# Antibody substitutions against a bacterial DUF4160 protein

The target is a bacterial DUF4160 domain-containing protein: MPTVFQDGPYSFVFFSSDQGEPPHIHVKRERQIAKFWLNPTSLAKNRGFKEHELNEIGRLVVKHQKPLLEAWHDYFGS

The starting Fv, numbered sequentially along its heavy (H:) and light (L:) chains: VH: QVQLQQSGPELVKPGVSVKISCKASGYTVTSANIYWVKQRPGQGLEWIGWISLYNGSTKYNEKFKGKATLTADTSSSTASMQLSSLTSEDSAVYFCARRRKQALAYWGQGTSVTVSS VL: DIVLTQSPASLAVSLGQRATISCRASESVYEDEVDELNWYQQKPGQPPKLLIYRASTLQSGIPARFSGSGSRTDFTLTINPVEADDVATYYCQQDVDDDITFGSGTKLEIK

Here is the predicted structure of the unmutated complex.
């Protein structure tokens, strides 16, 4: 489970098993985790984050979308 | 191709600090992380930590907190490691490495640090 | 920390024979449907060279005589047939939760 980077309390991670899926990112804080699609950016799944936290995370995913997409293709590309 | 070029060898006295660098070039994306690995003479490999070339965020092996400080200059794709309060235990070759796909596929040439009294 | 114990610490193998190197993890390295276990070759004065990742996936440009197997806590690197160029030290490495440890190393020599 590689960490792409951190921003504030949030870790942006890939799961090694995610190859073959559309580009996405998992955002973690402590025990909470959310999955966001990257193209276009949208929430896919939430485990434990409150709505205001998801709104904050959504803004961060949009902010970092381009480097996250580059990292996705670097990690899962051939 | 991705290349990691490390700074040259260091011969230093105990008690001082040293800073070694790793410049990434070639197929380096803005979100790449640089991993640092220690190898003492005739010994195995120890992971020190990583730093993001994108935003400078870090993760450290607990064993190296207080010993190693990782920094990055994202505009030049250069990561640096400062080793503080050097002792003979810090004499080693230090590698930087970068993940490709799912493992550390790209390695720098290593920087030798020798701490002598 | 997940401790990786390799055996043997050193071995001597005749050219053309099979070499088998074991790596045992103190905890399972299975994370997110994959075994986060990699293998590296290192020759004196050189950085490590990636051979195999995710237990059994051969890195591009590595000869097919290198193979990896195992799961969870017990892993094997196999070199078959052994060639003179294979004289080196071999390390396993785990990457669970991006918290890296390396194995103790196994030195391969030609007898």
């Amino acid at each position: 489970m590689p960490t792409v980077f951190q921003d504030g309390p949030y870790s942006f991670v890939f799961f090694s098993s995610d190859q073959g899926e559309p580009p996405h990112i998992h955002v973690k804080r402590e025990r909470q985790i959310a999955k966001f699609w990257l193209n276009p950016t949208s929430l896919a799944k939430n485990r434990g984050f409150k709505e205001h936290e998801l709104n904050e995370i959504g803004r961060l995913v949009v902010k970092h979308q381009k480097p996250l997409l580059e990292a996705w293709h670097d990690y899962f590309g051939s | 191709q991705v290349q990691l070029q490390q700074s040259g060898p260091e011969l230093v006295k105990p008690g001082v600090s040293v800073k070694i660098s790793c410049k990434a070039s070639g197929y380096t994306v803005t979100s790449a992380n640089i991993y640092w690995v220690k190898q003492r003479p005739g010994q195995g490999l120890e992971w020190i930590g990583w730093i993001s070339l994108y935003n400078g965020s870090t993760k450290y092996n607990e064993k190296f907190k207080g010993k190693a400080t990782l920094t990055a200059d994202t505009s030049s794709s250069t990561a640096s490691m400062q080793l503080s309060s050097l002792t003979s235990e810090d004499s080693a070759v230090y590698f930087c490495a970068r993940r490709r796909k799912q493992a550390l596929a790209y390695w720098g040439q290593g920087t030798s640090v020798t701490v002598s009294s | 920390d997940i401790v990786l114990t390799q055996s043997p610490a050193s071995l001597a193998v005749s050219l053309g024979q099979r070499a088998t190197i074991s790596c045992r993890a103190s905890e399972s390295v299975y994370e997110d449907e994959v075994d986060e276990l990699n293998w590296y070759q290192q020759k004196p004065g050189q950085p490590p060279k990636l051979l195999i990742y995710r237990a059994s996936t051969l890195q591009s440009g590595i000869p097919a005589r290198f193979s990896g197997s195992g799961s969870r806590t017990d892993f094997t690197l196999t070199i078959n047939p052994v060639e003179a160029d294979d004289v080196a030290t071999y390390y396993c490495q785990q990457d669970v939760d991006d918290d890296i440890t390396f194995g103790s190393g196994t030195k391969l020599e030609i007898k």

Every structure and binding effect here is computed rather than measured.

## Y to M at position H:54, D to G at position L:32

H:Y54 packs against target residues (written without a prefix) F5, H64 and P67, and hydrogen-bonds to H64. L:D32 touches F15, and its backbone bonds to S17. Would these substitutions tighten or loosen the grip?

Prediction: Loosen it.

Methionine loses H64, while glycine keeps the S17 bond but loses F15. Either loss could matter. The starting design remains the template, the best so far.

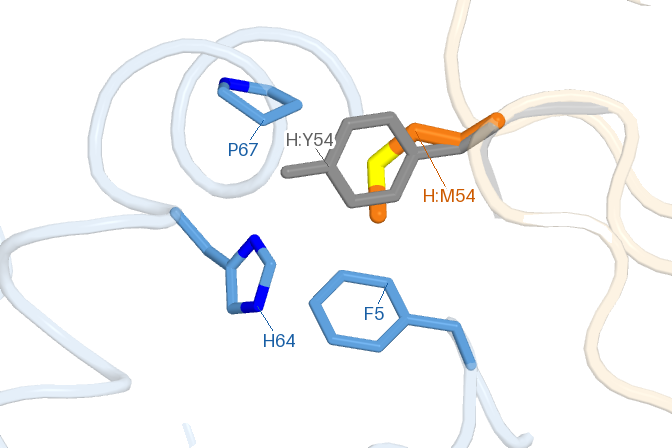
Y to M at position H:54 beside F5, H64 and P67, with the old side chain gray, the new orange and target residues blue. Throughout, dashed lines are the polar contacts of just the one model drawn; only those that persist from model to model count as bonds in the text.

## K to I at position H:101, E to Q at position L:33

H:K101 rests on S78, and L:E33 on S17. Does this pair make the binder stickier?

Prediction: No, about equally sticky.

Isoleucine finds the aromatic Y75 and F76, but H:R99 and H:Q102 let go of Y75, and glutamine only grazes S17. Gains and losses may cancel. The template stays.

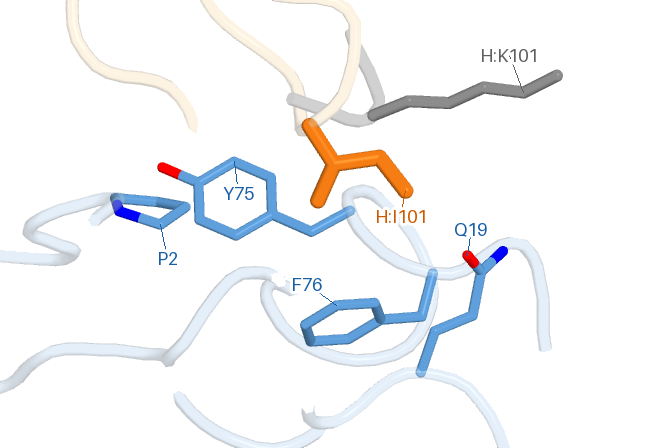
K to I at position H:101 near Y75 and F76, with the old binder overlaid on the new pose.

## S to R at position H:57

H:S57 lies against Q6 and hydrogen-bonds to its backbone. Does arginine favour or disfavour binding?

Prediction: It strongly disfavours binding.

The variant cannot be placed reliably, so its contacts are unknown. A site this close to the target's strand may lack room for arginine. Serine stays.

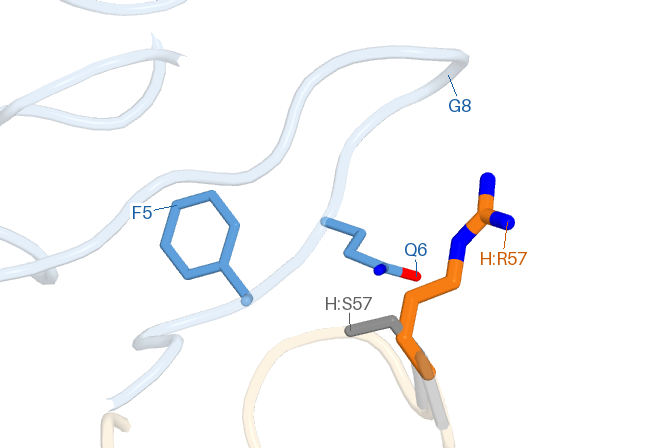
S to R at position H:57 near F5, Q6 and G8.

## S to Y at position H:52, D to W at position L:98

H:S52 brushes V4 and F5, while L:D98 packs against P2. Do two aromatics leave binding better or worse?

Prediction: Far worse.

No dependable pose emerges. Crowding is plausible, though neither ring can be singled out. Both are dropped.

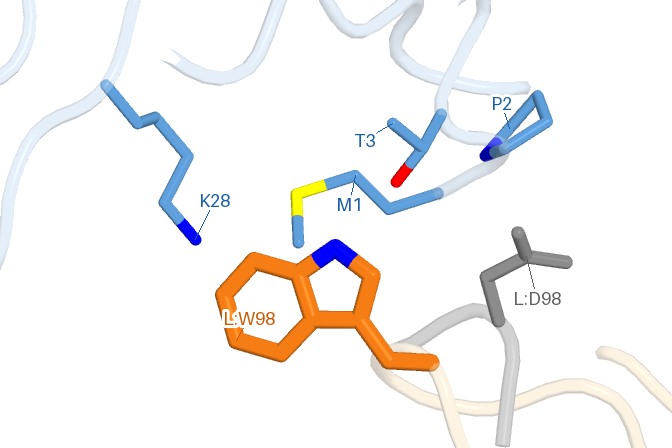
D to W at position L:98 near M1, P2, T3 and K28, with the variant overlaid on the earlier pose.

## T to I at position H:28, A to S at position H:32

Neither CDR-H1 residue touches the target consistently. If we introduce both substitutions, does binding go down?

Prediction: No, it goes up.

Isoleucine packs against E70, while serine skims D74. H:S31 also settles against D74, and H:R100 bonds to that residue's backbone. The pair seems to seat the binder more closely on this helix, and both enter the template.

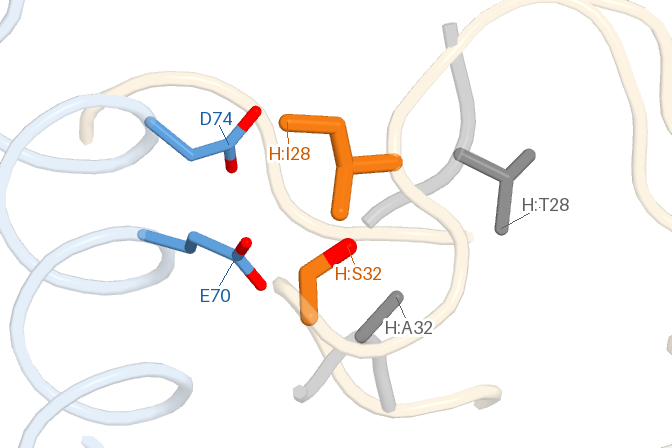
T to I at position H:28 and A to S at position H:32, with E70 and D74.

## T to V at position H:30

In the new template, H:T30 only grazes E70. What is the net effect of swapping its hydroxyl for a methyl?

Prediction: A net loss in binding.

Valine touches E70 just as lightly. H:V29 now meets E70 and D74, but H:I28 loses E70 and H:S31 loses D74. The hydroxyl may help position the loop, and threonine stays.

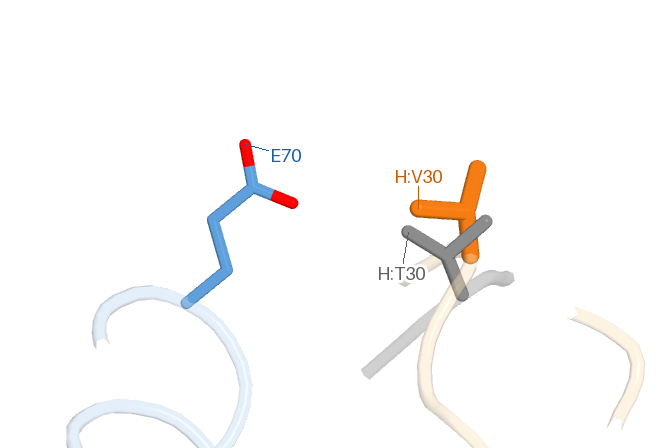
T to V at position H:30 beside E70.

## Y to R at position H:54

H:Y54 still spans F5, H64 and P67, with its bond to H64. Would arginine tighten or loosen the grip?

Prediction: Loosen it greatly.

The pose is too uncertain to read. A flexible, charged chain is probably a poor substitute for a ring on this largely nonpolar patch. Tyrosine stays.

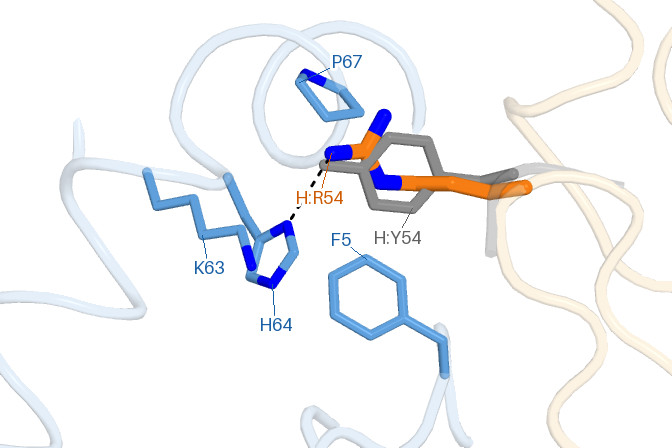
Y to R at position H:54 near F5, K63, H64 and P67.

## N to I at position H:33

H:N33 hydrogen-bonds to the backbone of T3 and V4. Does isoleucine make the binder stickier?

Prediction: No, much less sticky.

Isoleucine packs against V4, but its side chain cannot hydrogen-bond, and the contacts of H:I28, H:S31 and H:K101 with the helix vanish too. The amide likely anchors the loop to the target's strand, and it stays.

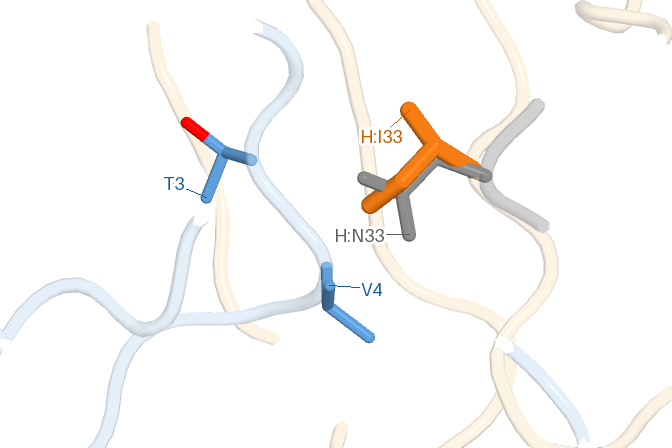
N to I at position H:33 beside T3 and V4.

## N to I at position H:55

H:N55 leans on F5 and bonds to the backbone of Q6. Does isoleucine here favour or disfavour binding?

Prediction: It disfavours binding.

Isoleucine keeps F5 and reaches D7, but gives up the bond. Its branched shape may also suit this CDR-H2 position poorly. The template is unchanged.

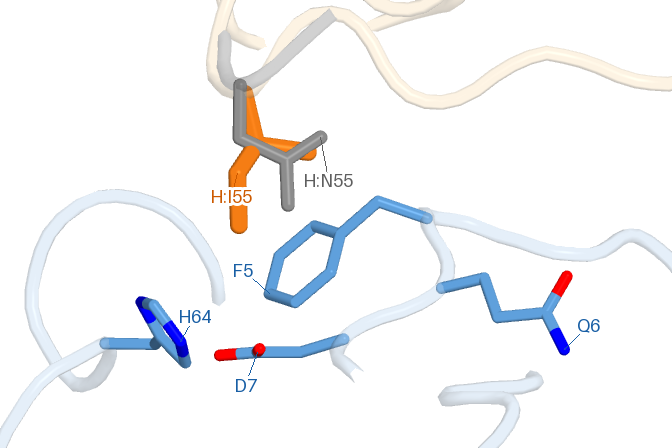
N to I at position H:55 near F5, Q6, D7 and H64.

## W to F at position H:50, K to V at position H:101

H:W50 covers T3 and F5, and H:K101 shares a backbone-to-backbone hydrogen bond with D74. Do these smaller residues leave binding better or worse?

Prediction: Far worse.

Phenylalanine keeps only T3. Valine trades the D74 bond for Y75 and F76, while H:I28, H:S31 and H:R99 lose helix contacts. Isoleucine at H:101 was tolerated in another pairing, which hints at the smaller ring without isolating it. Neither is kept.

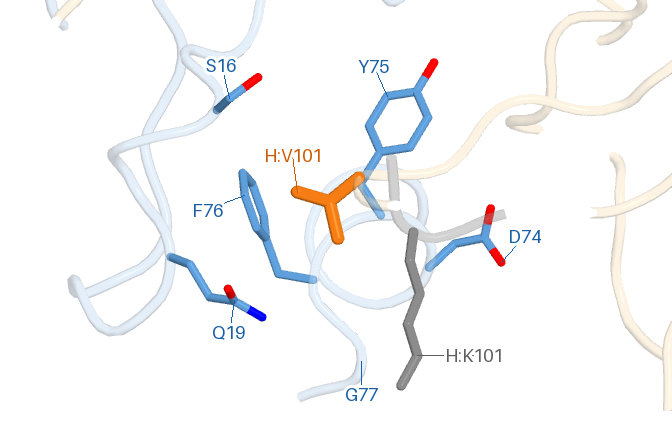
K to V at position H:101 near D74, Y75, F76 and G77.

## N to T at position H:55

H:N55 holds F5 and the Q6 backbone. If we introduce threonine, which is also polar, does binding go down?

Prediction: Yes, it drops sharply.

Threonine keeps both interactions, so contacts do not explain the drop. Like isoleucine, it branches at the beta carbon, and may resist a backbone shape that asparagine adopts easily. Asparagine stays.

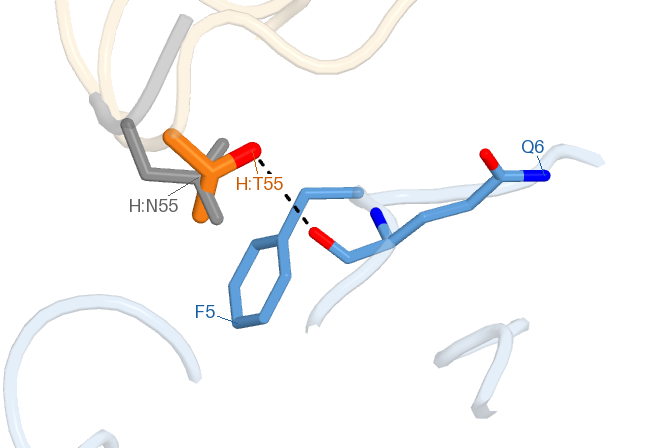
N to T at position H:55 beside F5 and Q6.

## S to A at position H:31, Q to M at position H:102

H:S31 sits against E70 and D74, and H:Q102 against Y75. What is the net effect of two less polar side chains?

Prediction: A net gain in binding.

Alanine keeps both contacts, while methionine spans S16, Y75 and F76, although H:K101 loses its D74 bond. Flexible, nonpolar methionine plausibly suits the aromatic surface, but the credit belongs to the pair. Both join the template.

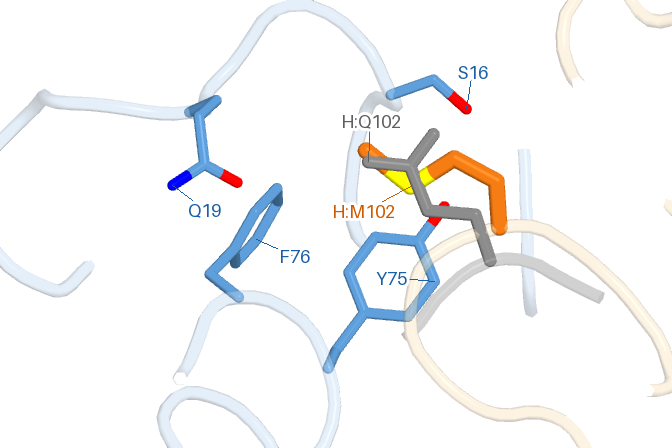
Q to M at position H:102 near S16, Q19, Y75 and F76.

## E to Y at position L:36, D to W at position L:98

L:E36 hydrogen-bonds to S16 and the M1 backbone, and L:D98 now bonds to T3. Would aromatics tighten or loosen the grip?

Prediction: Loosen it greatly.

Tyrosine packs against M1 and S16, and tryptophan against T3, V13 and K28, but the old hydrogen bonds disappear. So do the L:E31 bond to M1 and the L:D97 salt bridge with K28. Packing apparently cannot replace this polar network, and both acids stay.

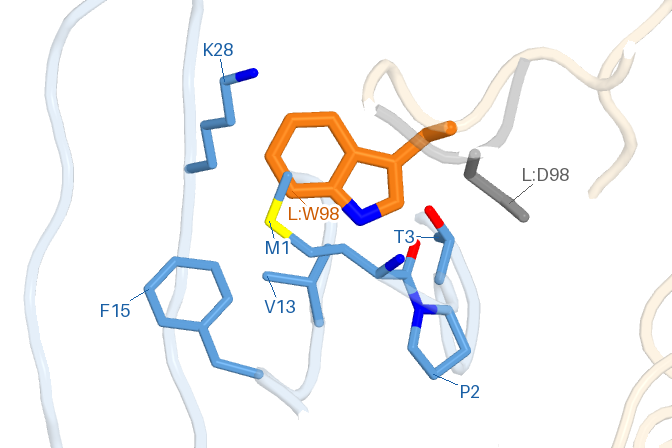
D to W at position L:98 near M1, P2, T3, V13 and K28.

## I to N at position H:28, W to H at position H:50

H:I28 packs against E70, and H:W50 in this template against T3. Does a more polar pair make the binder stickier?

Prediction: No, less sticky.

Asparagine hydrogen-bonds to E70, but histidine scarcely reaches T3. L:D32 gains a bond to S17 yet nears the like-charged D18. Lost packing or repulsion may outweigh the new bonds. The template holds.

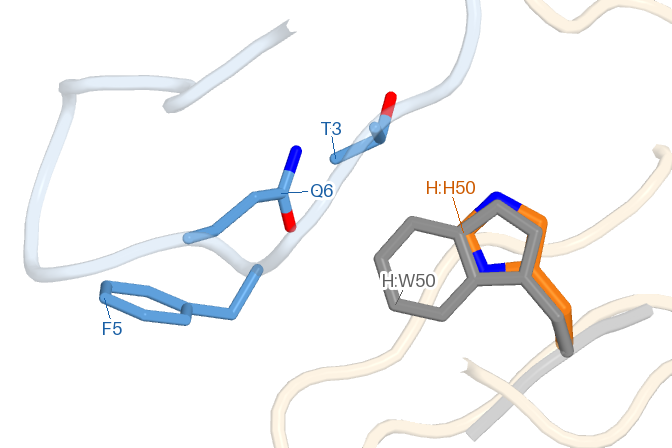
W to H at position H:50 near T3, F5 and Q6.

## W to S at position H:50, D to P at position L:32

H:W50 rests on T3, while L:D32 touches F15 and bonds through its backbone to S17. Does this pair favour or disfavour binding?

Prediction: It disfavours binding.

Serine makes no lasting contact. Proline, which lacks a backbone NH, keeps F15 but loses the S17 bond. Either could be responsible, and neither is carried forward.

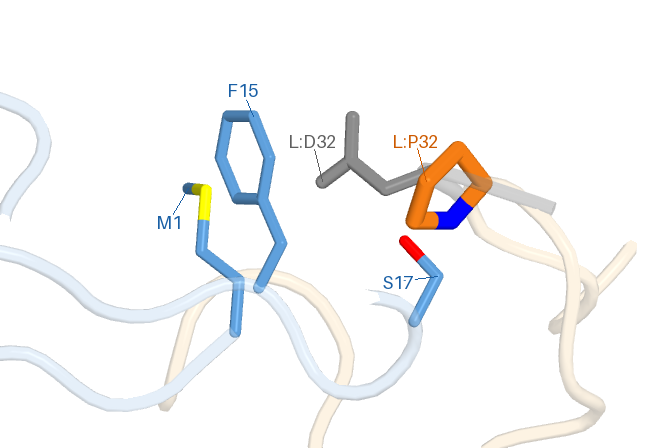
D to P at position L:32 near M1, F15 and S17.

## D to E at position L:32

L:D32 still contacts F15 and S17. Does an acid one carbon longer leave binding better or worse?

Prediction: Better.

Glutamate keeps the same contacts, and H:K101 loses a bond to G77, so contacts do not account for the gain. The extra reach may place the charge more comfortably. Glutamate enters the template.

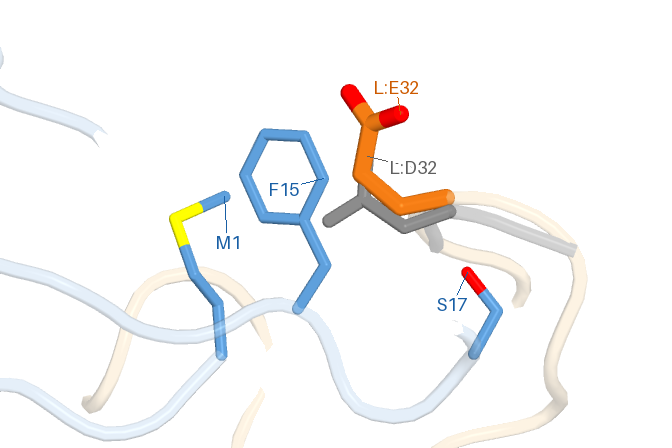
D to E at position L:32 near M1, F15 and S17.

## What this target wants from a binder

The best design carries H:I28, H:A31, H:S32, H:M102 and L:E32. It is predicted to bind far better than the start, with a confidently modelled interface: VH: QVQLQQSGPELVKPGVSVKISCKASGYIVTASNIYWVKQRPGQGLEWIGWISLYNGSTKYNEKFKGKATLTADTSSSTASMQLSSLTSEDSAVYFCARRRKMALAYWGQGTSVTVSS VL: DIVLTQSPASLAVSLGQRATISCRASESVYEEEVDELNWYQQKPGQPPKLLIYRASTLQSGIPARFSGSGSRTDFTLTINPVEADDVATYYCQQDVDDDITFGSGTKLEIK

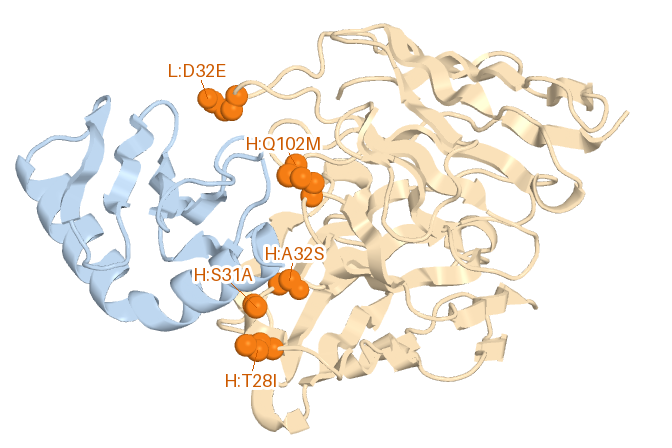
The final complex, with the target pale blue, the binder pale orange and side chains that differ from the start as orange spheres.

Along the target's N-terminal strand, the predictions favour compact polar side chains that bond to its backbone: H:N33, H:N55 and H:S57. Beside them they favour large aromatics, with H:Y54 on F5, H64 and P67, and H:W50 on T3 and F5, although H:50 was only ever changed alongside another position.

On the helix bearing E70, D74 and Y75, they favour nonpolar packing from H:I28, H:A31 and H:M102, with H:T30 retained. H:R98 adds a salt bridge to D74 that no step tests directly.

In the light chain they favour acids: L:E31 and L:E36 at M1, L:E32 at F15 and S17, L:D97 at K28 and L:D98 at T3.

They disfavour arginine at H:54 or H:57, isoleucine at H:33, valine at H:30 and beta-branching at H:55. The tested pairs that shrink H:W50 or put tryptophan at L:98 also lose predicted binding, even where they add new contacts.